Substitutions in an antibody Fv against a bacterial DUF718 domain-containing protein

Target, the DUF718 domain-containing protein: MPKFSNVVRCQVKPDAHEAFMAAFDDGPSYPGLQSQFVIKTGEHTYCSCGIWESEEALVAARPQMIGFLDTIRGLLVELSPELGLTDPVSGTVIYEEGLS

Starting Fv, numbered sequentially along each chain: VH: EVQLVQSGAEVKKPGESLKISCKASGYNLAALWIGWVRQMPGKGLEWMGIILIHGSDIRYSPSFQGQVTISADKSISTAYLQWSSLKASDTAMYYCARLRKSSWALDYWGQGTLVTVSS VL: DIQMTQSPSSLSASVGDRVTITCQASQDSGFGYNWYQQKPGKAPKLLIYDATNLETGVPSRFSGSGSGTDFTLTISSLQPEDIATYYCQQGYYELLLTFGQGTKVEIK

Folding the sequences together gives this model.
């Protein structure tokens, strides 16, 4: 089965960077999540990135991911009326390099 | 790890106010959620509500909304539970506990604060 | 309303017996299923998180299973130190946690 990836863009309140980063210390342990990293894309903007063994693994983890988001939504700024607090994008991994 | 130390036992009369505390110490306090659990004598555990100490996000169980006030002082990593007018039915053990965000499990607990309300 | 129905309310078993405690949620939230042990006079202690995972330091005779709305805590060989009340718990939206009524476990 092909790997699957999700990327979640968000903006954090000006003084919430430490709380946002600390939230991942007891972060999710989802079956089939192969790697996860968070990148800082601007002064208060971030992307959380995940690589999953399959789309089915991500779909099975979605309730826990929503639960985790619920615990940090107070740290976030609404991106827009259309997007709300987060902007998730996901898709099949169609190219990898340097991985085992 | 996190340690939670609660304020001492209280003996009060109906109609009095009360504020009890839960002080957190240890690692990873910046994203700390502290919940409150009531246990009436001989009874089970009841969820009261929860606060993000460093972010002002507060969520009440419907049964306790408007019955108690949950607050925090982030400068000293302390959560509070308070009543404006105690009732005899408020006699109980009150625990604070840390929420593990990934599982919504309560993984660290305070020692409990016994509140006795009698005339 | 979200309710957790736990059974039995009490049980009495011999040392070495297999003990099974069940919990049924009124609604499936898809996550947040946990088990606690409370010994007399003590605060509760987390045993099992996410239905099946042992918390650090919990003996391997404890196990959790189940999915959907039906969950089970098993003690494979009851020991004297396992005398306690056991609670299941579910998380639901807006950080609403709900506990089962508890199961008091005693030694015959």

All structures are computed, and the effect of each substitution is inferred from the predicted interface rather than measured.

1. Heavy-chain W33Y is strongly disfavored by the calculation. In the starting design, Trp33 of CDR-H1 rests against target Thr71 and hydrogen-bonds to its backbone. The mutant cannot be placed reliably on the target. Tyrosine is also aromatic, but its ring is smaller and its donor group points elsewhere, so it probably cannot supply both the packing and the hydrogen bond.

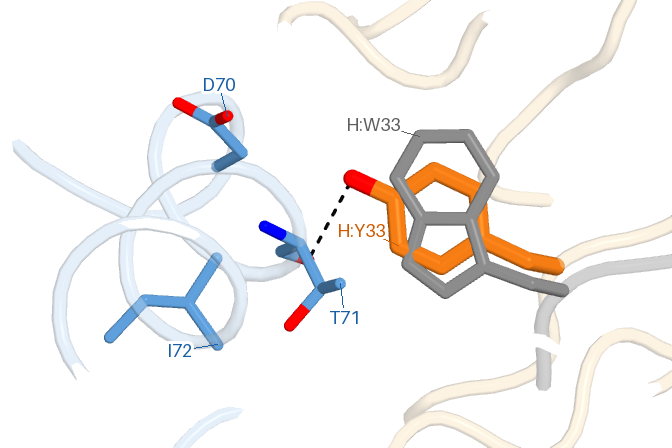
Heavy-chain W33Y near target Asp70, Thr71 and Ile72, with the old side chain gray, the new one orange and target residues blue. Here and below, any dashes link polar atoms that lie close in one sampled model; the description keeps to bonds found in a majority of the models.

2. The calculation strongly disfavors heavy-chain N28M + W104L. Asn28 in CDR-H1 hydrogen-bonds to the backbone of target Ala22 and touches Ala22 and Asp25. Trp104 in CDR-H3 lies along target Gly67, Asp70 and Thr71, hydrogen-bonding to the Gly67 backbone. Neither replacement has a side-chain donor, and leucine lacks a broad ring. No dependable complex is predicted, and the two effects cannot be separated.

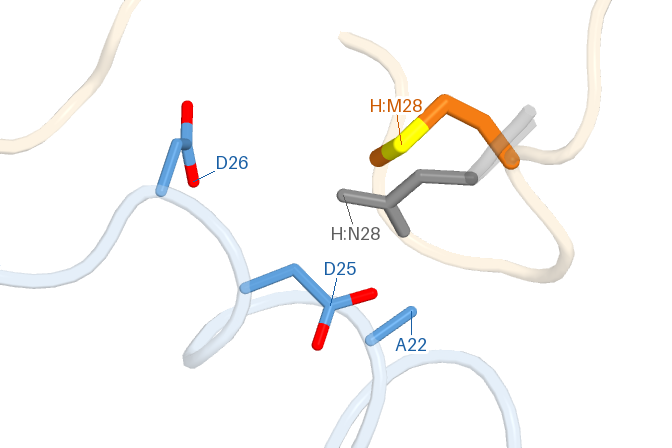
Heavy-chain N28M, overlaid on the earlier design's pose, near target Ala22, Asp25 and Asp26.

3. Heavy-chain A31V + W33F is disfavored, and its position on the target is uncertain. Ala31 in CDR-H1 sits against target Ala22 and Ala23, where a branched valine may be too bulky. Phenylalanine at position 33 cannot make tryptophan's hydrogen bond to the target Thr71 backbone. The result agrees with a preference for the indole, although either substitution could be responsible.

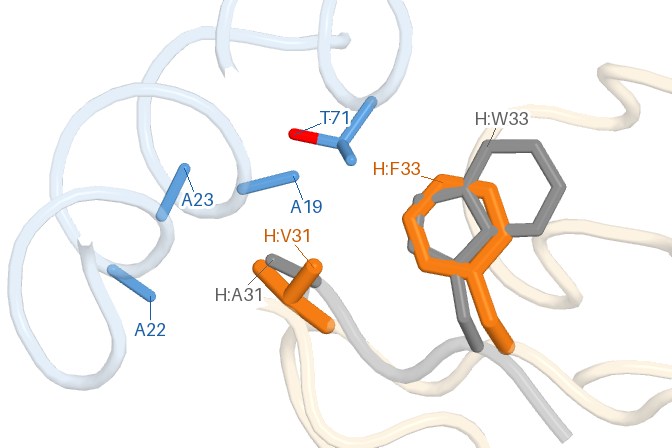
Heavy-chain A31V + W33F near target Ala19, Ala22, Ala23 and Thr71.

4. With heavy-chain D57N + R98S, the calculation turns sharply against the design. Asp57 in CDR-H2 only grazes target Gly74, whereas Arg98 in CDR-H3 forms a salt bridge with target Asp26. Serine is too short and lacks the charge to replace it. That loss is a plausible reason why no reliable complex emerges, but neither substitution is tested alone.

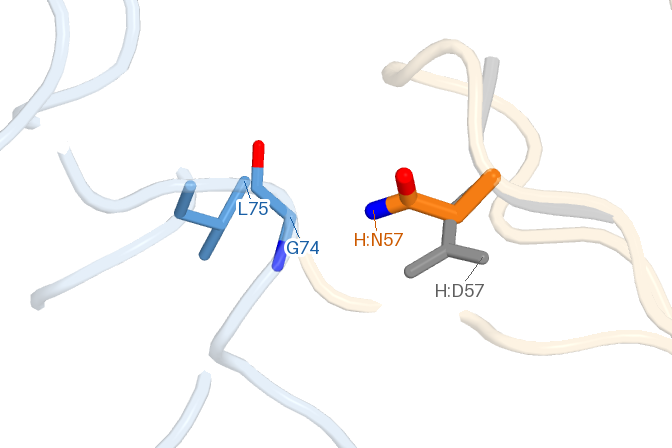
Heavy-chain D57N, overlaid on the earlier design's pose, near target Gly74 and Leu75.

5. Heavy-chain Y27W is disfavored by the calculation. Tyr27 has no persistent contact with the target, yet the mutant's placement becomes uncertain. The contacts do not explain this; the larger ring might disturb the shape of CDR-H1.

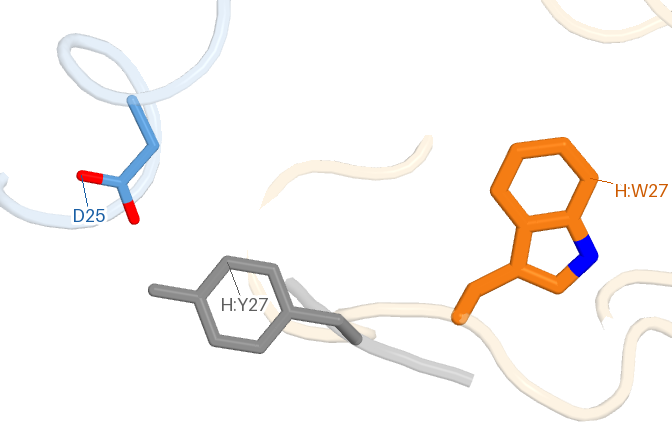
Heavy-chain Y27W near target Asp25.

6. The calculation strongly favors heavy-chain K101R. Lys101 in CDR-H3 lies against target Ala23, Phe68 and Thr71 and forms a salt bridge with Asp26. Arg101 keeps that packing and hydrogen-bonds to both the backbone and the side chain of target Thr71. In place of the salt bridge, it rests against target Asp26 and hydrogen-bonds to it through its own backbone. The flat guanidinium group, rich in donors, seems better suited to this partly nonpolar site between helices.

Elsewhere, heavy-chain His54 and Asp57 gain hydrogen bonds to the backbones of target Asp15 and Gly74, respectively. Heavy-chain Ala30 meets target Glu18, while heavy-chain Asn28 leaves target Asp25. This mutant becomes the parent sequence.

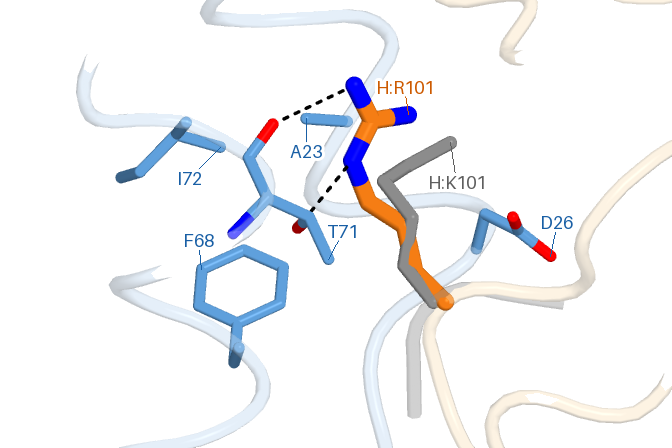
Heavy-chain K101R among target Ala23, Asp26, Phe68, Thr71 and Ile72.

7. Heavy-chain R59I + light-chain S29I is strongly disfavored relative to the parent sequence. Heavy-chain Arg59 in CDR-H2 hydrogen-bonds to the backbone of target Asp70, and light-chain Ser29 in CDR-L1 just brushes target Pro63. Isoleucine removes the donor at the first site and adds branched bulk at the second. The mutant has no trustworthy placement, and either change may contribute.

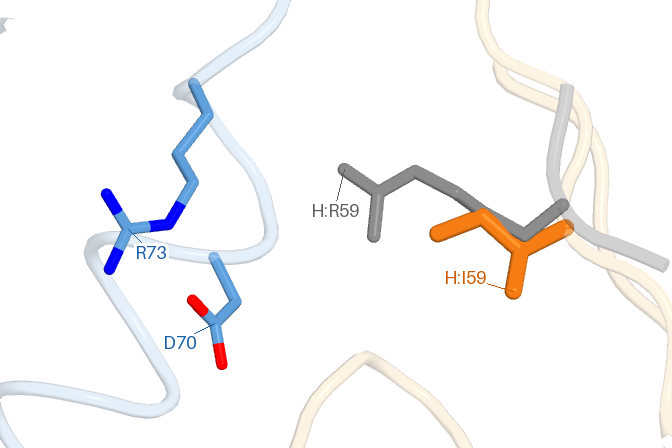
Heavy-chain R59I near target Asp70 and Arg73.

8. Heavy-chain S102R is disfavored. Ser102 in CDR-H3 shares a backbone-to-backbone hydrogen bond with target Asp26 and fits against the target loop at Gly27 and Pro28. Arg102 only skims target Asp26 through Ser29, without that bond. A small side chain probably lets the backbones approach closely, and a positive charge near the aspartate does not compensate for losing that fit.

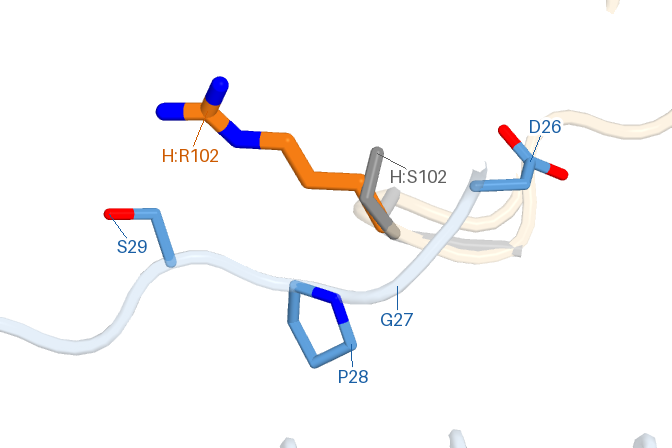
Heavy-chain S102R beside target Asp26, Gly27, Pro28 and Ser29.

9. The calculation is essentially indifferent to light-chain D50Y. In the parent sequence, Asp50 of CDR-L2 has no lasting target contact, while Tyr50 leans on target Gln64. However, heavy-chain Trp104 loses its hydrogen bond to target Gly67 and its packing against Asp70, and light-chain Phe31 leaves target Pro63. The gain and losses appear to cancel, and Asp50 stays.

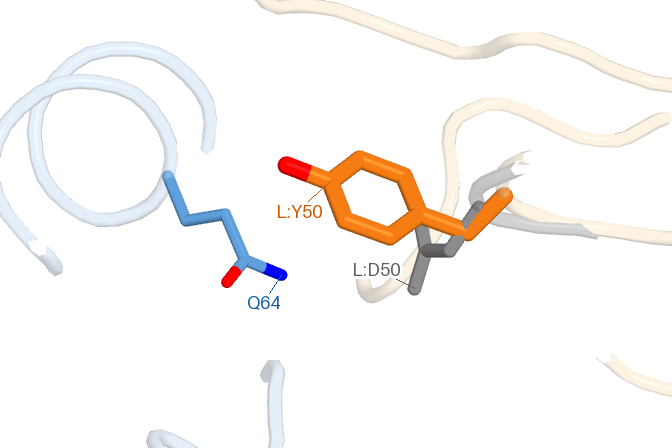
Light-chain D50Y near target Gln64.

10. Light-chain L95N is disfavored by the calculation. Leu95 in CDR-L3 lightly touches target Asp70 and Thr71. Asn95 adds a hydrogen bond to target Asp70, and heavy-chain Arg101 gains a salt bridge with target Asp26. Meanwhile, heavy-chain His54 loses its bond to target Asp15, and heavy-chain Asp57 loses both its bond and its packing at target Gly74. The new polar contacts seem to come at the expense of the CDR-H2 fit.

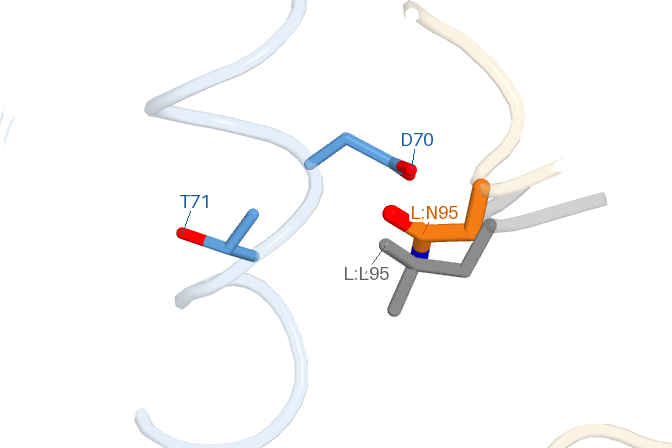
Light-chain L95N near target Asp70 and Thr71.

11. Light-chain Y93V is about neutral in the calculation. Tyr93 in CDR-L3 rests on target Ile66, whereas the shorter valine only grazes target Asp70. The ring's contact therefore appears dispensable, but the parent sequence is kept.

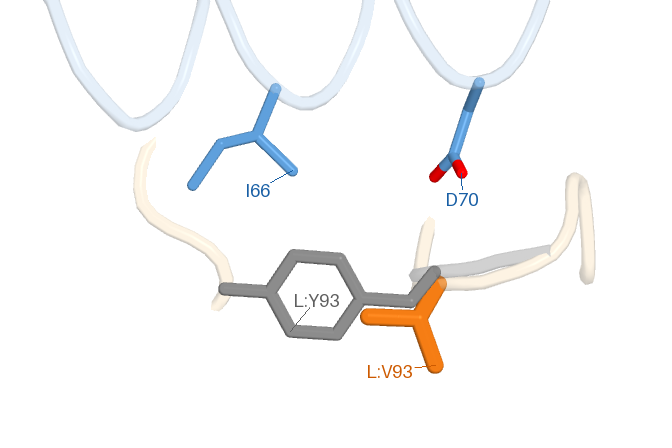
Light-chain Y93V near target Ile66 and Asp70.

12. The calculation favors heavy-chain G55V + light-chain E94Q. Heavy-chain Gly55 in CDR-H2 has no steady contact, while Val55 reaches the nonpolar side chain of target Leu75. Light-chain Glu94 in CDR-L3 hydrogen-bonds through its backbone to target Asp70, but also puts a negative charge beside it. Gln94 keeps the bond without the like charge.

Added packing and reduced repulsion could both help, and their shares are unknown. The gain comes even though heavy-chain Asn28 loses its bond to target Ala22 and heavy-chain Ala31 leaves target Ala23. Both substitutions join K101R in the parent sequence.

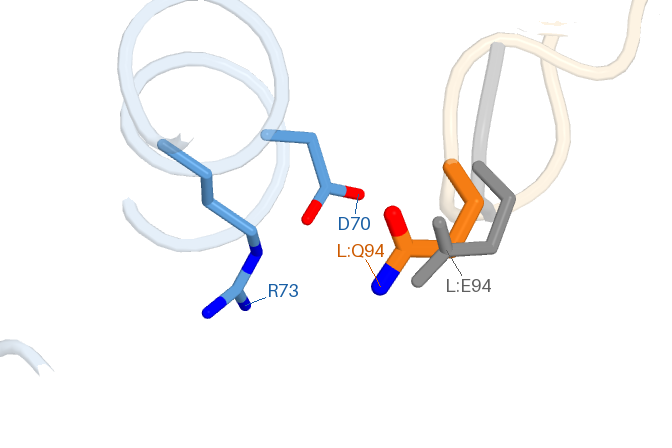
Light-chain E94Q near target Asp70 and Arg73.

13. Heavy-chain R59G is disfavored. Arg59 hydrogen-bonds to the backbone of target Asp70, and glycine makes no sustained contact in its place. This single substitution suggests that a long donor side chain is useful here, consistent with the earlier mutant containing R59I.

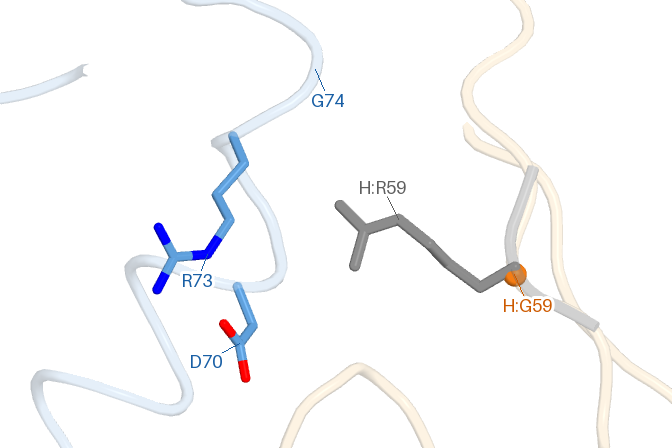
Heavy-chain R59G near target Asp70, Arg73 and Gly74.

14. Heavy-chain W104Y is favored by the calculation. In the current parent sequence, Trp104 covers target Gly67, Asp70 and Thr71 but no longer hydrogen-bonds to Gly67. Tyr104 gives up the Asp70 contact, keeps the other packing and restores the bond to the Gly67 backbone. A ring bearing a donor seems to suit the helix surface that glycine leaves exposed, which would also fit the result for the mutant containing W104L. Tyr104 is carried forward.

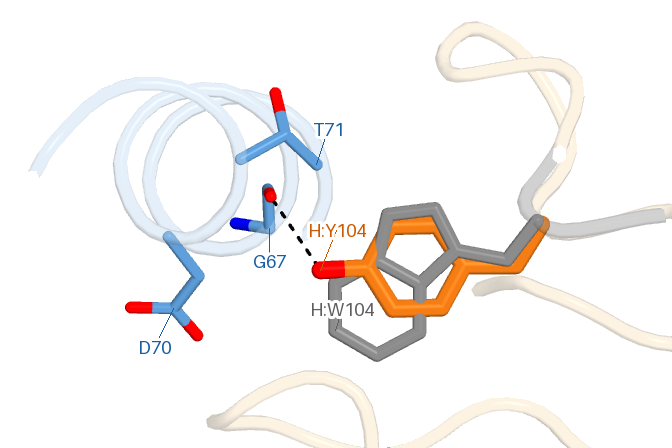
Heavy-chain W104Y against target Gly67, Asp70 and Thr71.

15. Heavy-chain R101Y + light-chain F31G is strongly disfavored, with no reliable complex predicted. Tyrosine is unlikely to reproduce the hydrogen bonds of heavy-chain Arg101 to target Thr71 or its flexible fit among Ala23, Asp26 and Phe68. Glycine removes the ring with which light-chain Phe31, in CDR-L1, covers target Pro63 and Gly67. Either loss could account for the outcome.

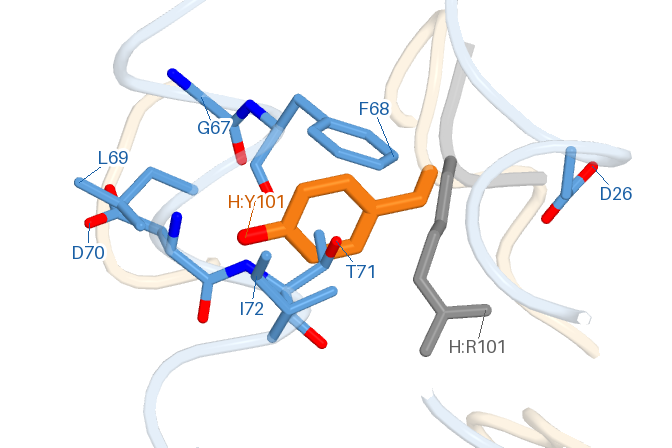
Heavy-chain R101Y, overlaid on the earlier design's pose, near target Asp26 and Gly67 through Ile72.

The best design is mutant 14, which carries heavy-chain G55V + K101R + W104Y and light-chain E94Q. It is strongly favored over the starting design, and its interface is predicted with confidence.

Final sequence: VH: EVQLVQSGAEVKKPGESLKISCKASGYNLAALWIGWVRQMPGKGLEWMGIILIHVSDIRYSPSFQGQVTISADKSISTAYLQWSSLKASDTAMYYCARLRRSSYALDYWGQGTLVTVSS VL: DIQMTQSPSSLSASVGDRVTITCQASQDSGFGYNWYQQKPGKAPKLLIYDATNLETGVPSRFSGSGSGTDFTLTISSLQPEDIATYYCQQGYYQLLLTFGQGTKVEIK

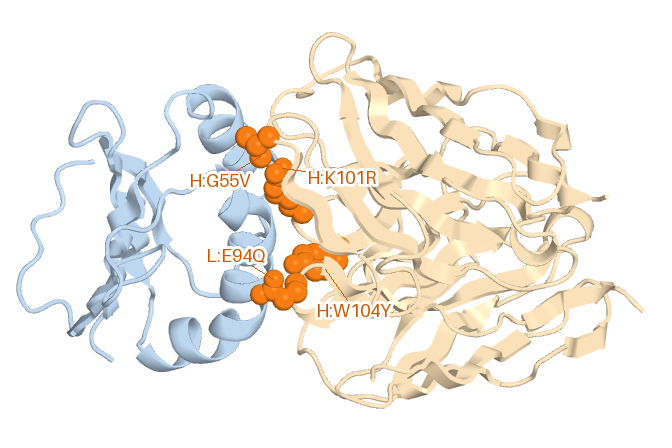
The final complex, with the target pale blue, the binder pale orange and side chains that differ from the start as orange spheres.

The predictions favor a binder that lays donor-bearing side chains along the target helix around Gly67, Asp70 and Thr71. Heavy-chain Arg101 and Trp33 converge on target Thr71, while heavy-chain Tyr104 and Arg59 reach the backbones of target Gly67 and Asp70. Near target Asp26, the preferred design has a small residue at heavy-chain 102 and keeps the salt bridge from heavy-chain Arg98. Nonpolar heavy-chain Val55 against target Leu75 and neutral light-chain Gln94 beside target Asp70 are favored as a pair. Light-chain positions 50 and 93 appear more tolerant.

The predictions argue against replacing heavy-chain Trp33 with a smaller ring, removing the donor at heavy-chain 59, or enlarging heavy-chain 27 or 102. They also discourage asparagine at light-chain 95, where a new hydrogen bond comes with lost CDR-H2 contacts at target Asp15 and Gly74.